# Reading an antibody interface on a bacterial HIRAN domain

A tryptophan on a short helix, flanked by proline and histidine, is the landmark of this site on a bacterial HIRAN domain-containing protein. The binder is an antibody Fv whose heavy chain (HC) and light chain (LC) are each numbered sequentially. All structures and outcomes here are computed, not measured at the bench.

Target sequence: MYEPSRVLLSFHIAGFQYADGALVLGDLKAGDKLTLCAERDNPHDPEAVAIYYGKTKLGYVPGNEVGPLSLMMYYGHEDVFEARVQQVAPERSPWHQVRVGLYVVDAR

Starting design: VH: EVQLVQSGAEVKKPGSSVKVSCKASGYTITKLGTHWVRQAPGQGLEWIGEINPAWDYTNYNQKFKDRATLTVDKSTSTAYMELSSLRSEDTAVYYCARTSAYYTHPPSLDIWGQGTLVTVSS VL: DIQMTQSPSSVSASVGDRVTITCKASQGISNYLAWYQQKPGKSPKLLIYAASPLASGVPSRFSDSGSGTDFTLTISSLQPEDFATYFCQQSNDDVLTFGGGTKVEIK

Binder residues carry an HC or LC label, and unlabeled residues belong to the target. In the starting model, HC Pro107 rests on that tryptophan, Trp95. CDR-H3 also reaches Gly15, Tyr18, Tyr60 and Gly63, while CDR-H2 covers the surface around Phe16 and Pro94. The light chain meets His12, Asn64, Arg92, Ser93 and His96.

## 1. HC Tyr103→Lys

The calculation favors HC Tyr103→Lys in CDR-H3, and the edit is carried forward. Like tyrosine, lysine lies against Tyr18 and Tyr60 and makes a backbone hydrogen bond with Gly15. Nearby, HC Thr104 gains a hydrogen bond to Asp45 and HC Pro106 meets Pro62, although LC Asp94 loses its bond to the Ser93 side chain. The slimmer, more flexible lysine may let the loop settle better.

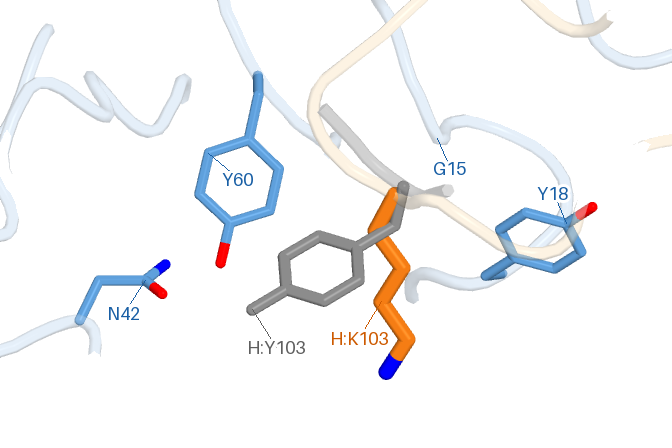
HC Tyr103→Lys, with the old side chain gray, the new one orange, and target Gly15, Tyr18, Asn42 and Tyr60 blue. Only one of the repeated predictions is pictured each time, with dashes for its possible hydrogen bonds; the text counts only contacts that most of the models share.

## 2. LC Asn31→Tyr

LC Asn31→Tyr in CDR-L1 is disfavored relative to the best design so far. There, asparagine only grazes Asn64 and Glu65. Tyrosine presses against both, but neighboring LC Tyr32 loses its packing with His12. Extra bulk on this polar loop seems to cost a more useful contact.

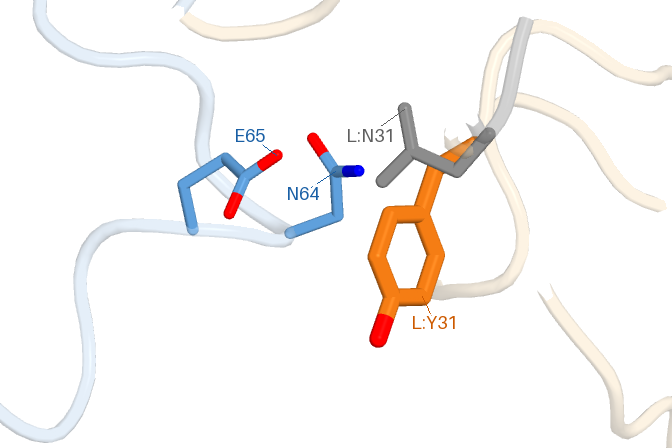
LC Asn31→Tyr beside target Asn64 and Glu65.

## 3. HC Lys103→Gly

HC Lys103→Gly is strongly disfavored. Glycine merely brushes Ala14, Gly15 and Tyr60, giving up the packing against both target tyrosines and the backbone bond to Gly15. Contacts elsewhere shift too. A long side chain probably both covers the aromatic rings and holds the CDR-H3 backbone in place.

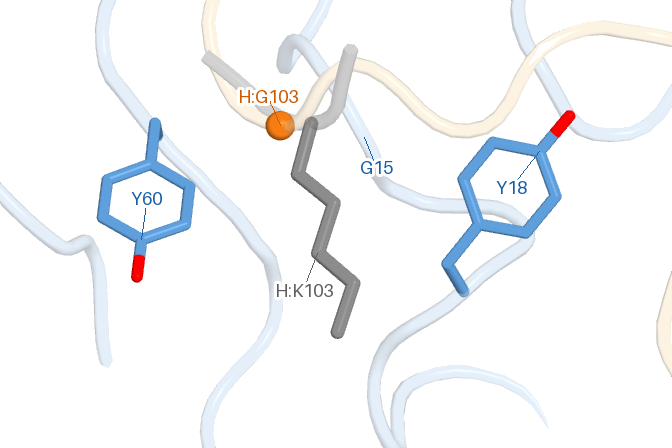
HC Lys103→Gly with target Gly15, Tyr18 and Tyr60.

## 4. LC Ser52→Gly

In CDR-L2, LC Ser52→Gly is disfavored. Serine's faint contact with Asn64 disappears, as do the LC Ala50 backbone bond to Asn64 and the CDR-H3 contacts with Asp45 and Pro62. Glycine may loosen a loop that helps position its neighbors.

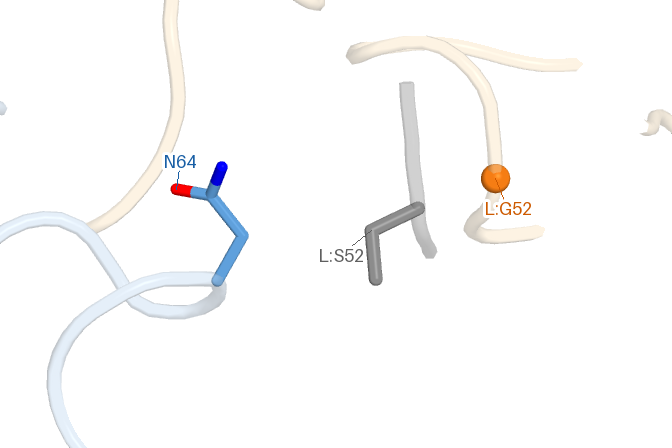
LC Ser52→Gly near target Asn64.

## 5. LC Asp94→Thr

The calculation strongly disfavors LC Asp94→Thr in CDR-L3. Aspartate forms a salt bridge with Arg92 and hydrogen bonds to His96 and the Ser93 backbone. With threonine, the Fv cannot be placed reliably, so there are no new contacts to interpret. Losing the negative charge is a likely cause.

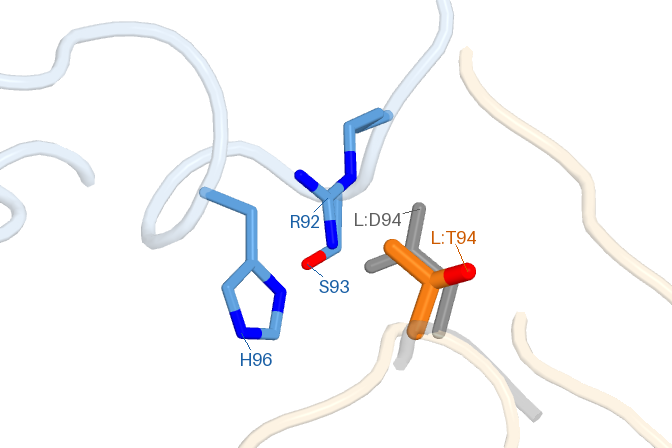
LC Asp94→Thr with target Arg92, Ser93 and His96.

## 6. LC Ser91→Arg

LC Ser91→Arg, also in CDR-L3, is disfavored. Either residue sits against Trp95 and bonds to His96 through its backbone. However, HC Pro106 leaves Pro62 and LC Ala50 loses its bond to Asn64, suggesting that the large, charged side chain disturbs nearby loops.

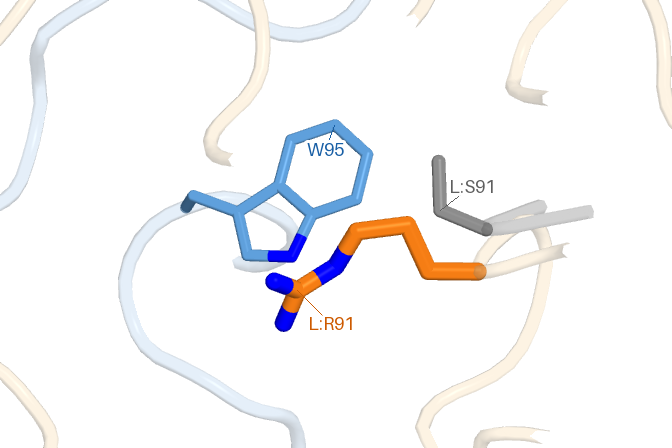
LC Ser91→Arg next to target Trp95.

## 7. LC Ser91→Ala

The variant with LC Ser91→Ala is disfavored as well. The Trp95 packing and His96 bond both persist, so the contacts do not explain the result. The serine hydroxyl might help shape the antibody itself.

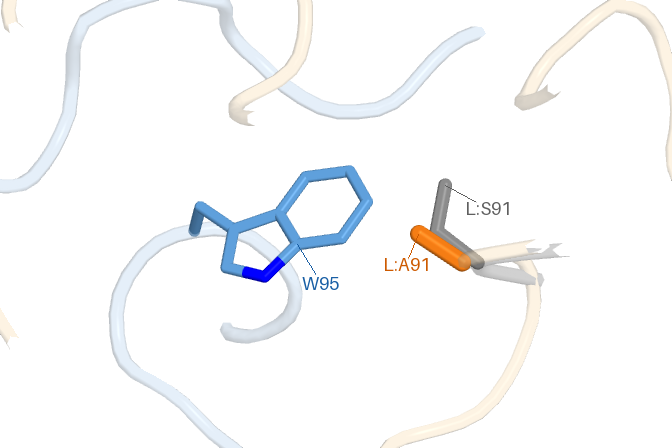
LC Ser91→Ala next to target Trp95.

## 8. LC Tyr32→Gly

LC Tyr32→Gly in CDR-L1 is disfavored by a wide margin. Tyrosine hydrogen-bonds to the backbone and side chain of His12 while nestling against His12 and Trp95. The glycine variant yields no trustworthy model of the complex. A ring tipped with a hydroxyl seems well suited to bridging the target's strand and helix.

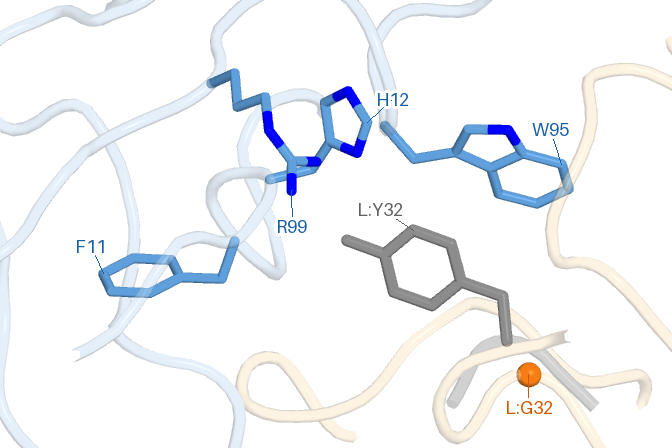
LC Tyr32→Gly among target Phe11, His12, Trp95 and Arg99.

## 9. HC Trp55→Tyr

The calculation disfavors HC Trp55→Tyr in CDR-H2. Tyrosine covers the same Phe16, Gln17, Ala22, Pro94 and Gln97, but its hydrogen bond goes to the backbone of Phe16 instead of Gln17. HC Asn52 picks up Pro94, while contacts with Pro62, Asn64 and the His12 backbone are lost. The larger indole may seat the whole Fv better.

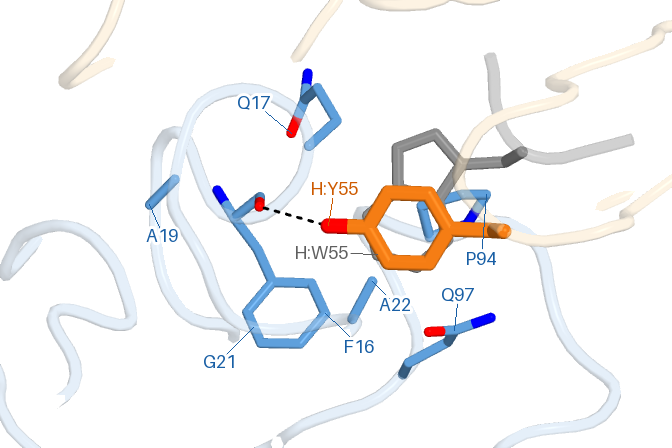
HC Trp55→Tyr amid target residues including Phe16, Gln17, Ala22, Pro94 and Gln97.

## 10. HC Ala101→Pro

HC Ala101→Pro in CDR-H3 is favored and joins HC Lys103 in the best design so far. Both alanine and proline only skim Tyr18. Elsewhere, LC Ala51 meets Asn64, the LC Asn92 backbone bonds to His96, and LC Asp94 regains its bond to the Ser93 side chain, while HC Tyr57 loses one to the Ser93 backbone. Proline plausibly acts indirectly, stiffening the loop in a useful shape.

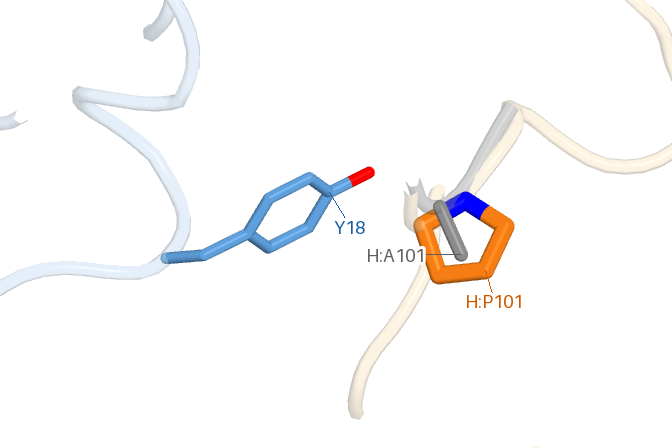
HC Ala101→Pro near target Tyr18.

## 11. HC His105→Tyr

The calculation favors HC His105→Tyr in CDR-H3, so this edit is kept too. Histidine lies against Gly63 alone, whereas tyrosine extends to Asn64, which LC Ala51 no longer packs against. Glycine leaves the target backbone accessible, and the larger ring may cover it more fully.

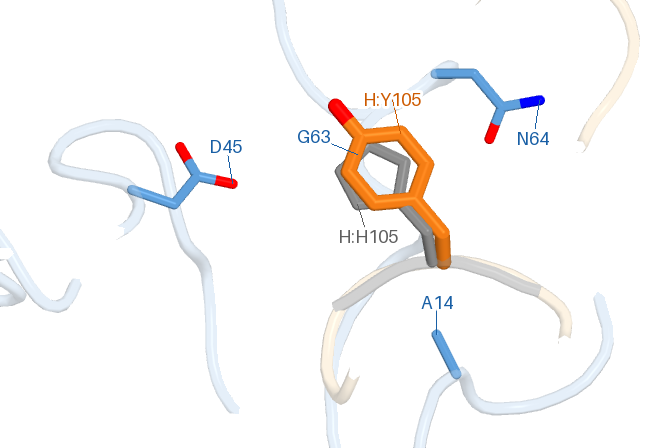
HC His105→Tyr with target Ala14, Asp45, Gly63 and Asn64.

## 12. HC Tyr102→Leu

HC Tyr102→Leu in CDR-H3 is essentially neutral and is not kept. Tyrosine has only glancing contact with Gly15 and Tyr18, and leucine with Tyr18 alone. The ring apparently contributes little at this position.

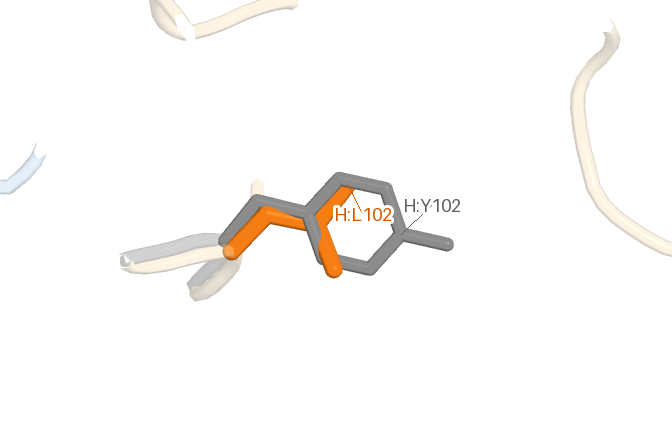
HC Tyr102→Leu, with no target residue close enough to draw.

## 13. LC Asp94→Gly

LC Asp94→Gly is heavily disfavored. Glycine has no side chain to replace aspartate's links to Arg92, Ser93 and His96, and the Fv's placement becomes uncertain. Together with the threonine variant, this points to the missing carboxylate more than to threonine's branched shape.

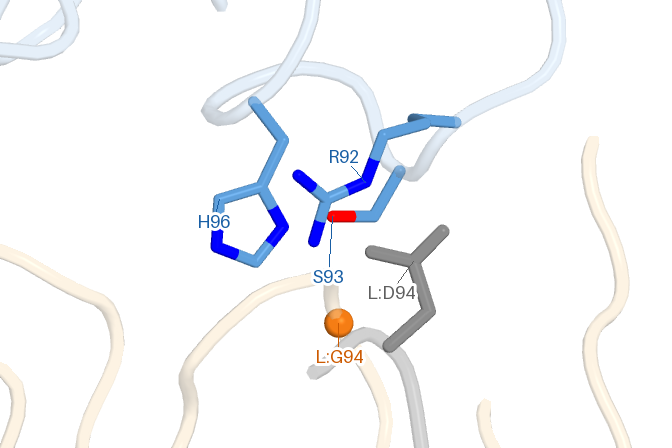
LC Asp94→Gly, laid onto the earlier design's pose, with target Arg92, Ser93 and His96.

## 14. HC Thr104→Val

In CDR-H3, HC Thr104→Val is disfavored. Valine has nearly the same shape and retains both the Tyr60 packing and the backbone bond with Gly63, so no lost contact accounts for the result. A hydroxyl may suit the surroundings of Asp45 better than a methyl, although the earlier hydrogen bond to that residue is not evident in the best design so far.

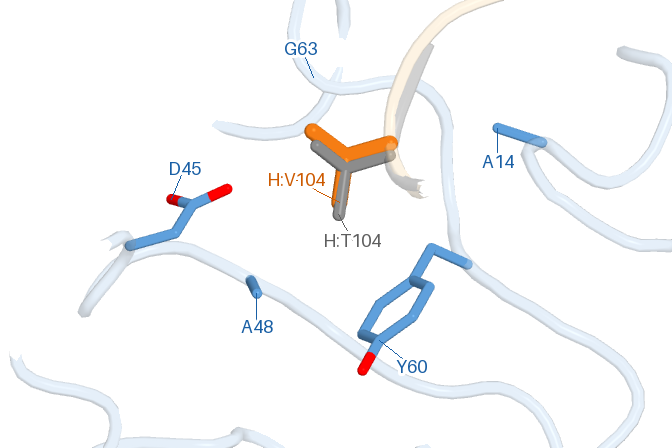
HC Thr104→Val among target Ala14, Asp45, Ala48, Tyr60 and Gly63.

## 15. HC Ser100→Asn

The calculation strongly disfavors HC Ser100→Asn in CDR-H3. The backbone bond to Tyr18 survives, but LC Tyr32 loses its packing with His12 and Trp95 and its bond to the His12 backbone. The larger side chain may crowd the loop and shift the light chain.

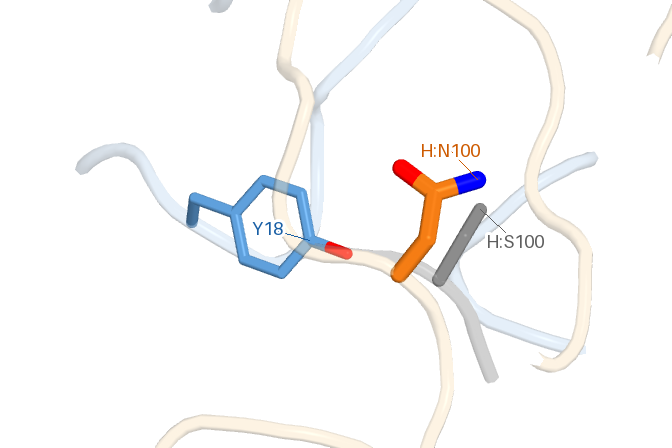
HC Ser100→Asn beside target Tyr18.

## 16. HC Pro101→Arg

HC Pro101→Arg is sharply disfavored. Arginine, like proline, hardly reaches Tyr18, and the contacts offer no explanation. Losing proline's rigidity could contribute, as could adding bulk and charge to the loop.

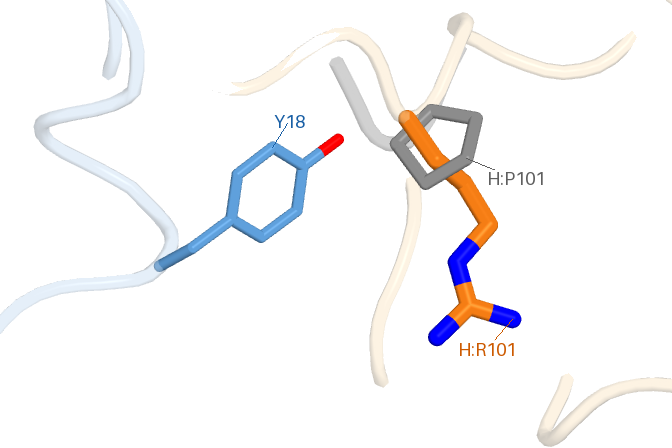
HC Pro101→Arg near target Tyr18.

## 17. LC Asp94→Ser

LC Asp94→Ser is strongly disfavored by the calculation. Serine stays just within reach of Arg92, Ser93 and His96 but makes neither the salt bridge nor the hydrogen bonds. A new bond from LC Ser30 to Glu65 does not compensate. A hydroxyl appears to be a poor substitute for the carboxylate here.

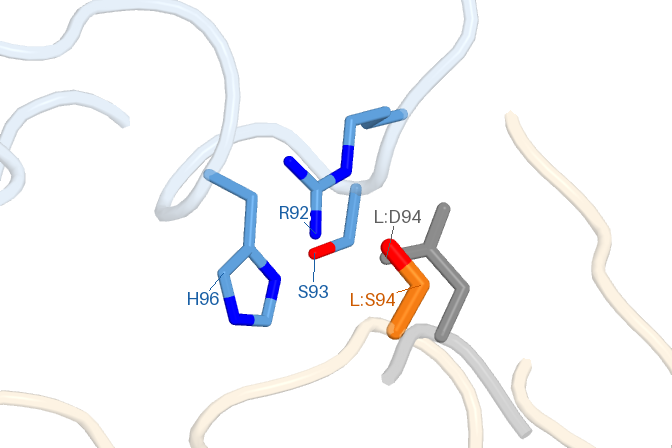
LC Asp94→Ser with target Arg92, Ser93 and His96.

## What the predictions favor

The best design overall is variant 11, which combines HC Tyr103→Lys, HC Ala101→Pro and HC His105→Tyr. The calculation strongly favors it over the start and models its interface with confidence.

Final design: VH: EVQLVQSGAEVKKPGSSVKVSCKASGYTITKLGTHWVRQAPGQGLEWIGEINPAWDYTNYNQKFKDRATLTVDKSTSTAYMELSSLRSEDTAVYYCARTSPYKTYPPSLDIWGQGTLVTVSS VL: DIQMTQSPSSVSASVGDRVTITCKASQGISNYLAWYQQKPGKSPKLLIYAASPLASGVPSRFSDSGSGTDFTLTISSLQPEDFATYFCQQSNDDVLTFGGGTKVEIK

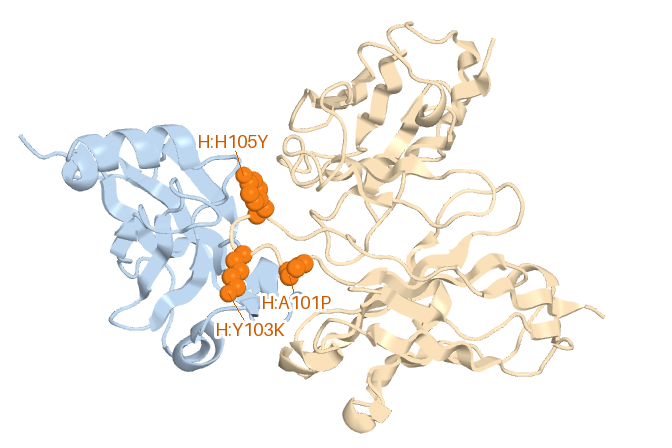
The final complex, with the target pale blue, the binder pale orange and the side chains that differ from the start as orange spheres.

Predicted binding leans most clearly on an aspartate at LC 94 facing Arg92, Ser93 and His96, a tyrosine at LC 32 bridging His12 and Trp95, and a long side chain at HC 103 lying along Tyr60, where lysine is preferred to tyrosine. The predictions also favor broad rings at two other spots: tryptophan at HC 55 against Phe16 and Pro94, and tyrosine at HC 105 over Gly63 and Asn64.

Around these contacts, they favor proline at HC 101 and small polar residues, namely serine at HC 100, LC 52 and LC 91, threonine at HC 104 and asparagine at LC 31. HC 102 tolerates either tyrosine or leucine.

The edits to avoid, by the same predictions, are removing the charge at LC 94, placing glycine at LC 32, LC 52 or HC 103, dropping the hydroxyl at LC 91 or HC 104, and adding bulk at LC 31, LC 91, HC 100 or, beyond proline, HC 101.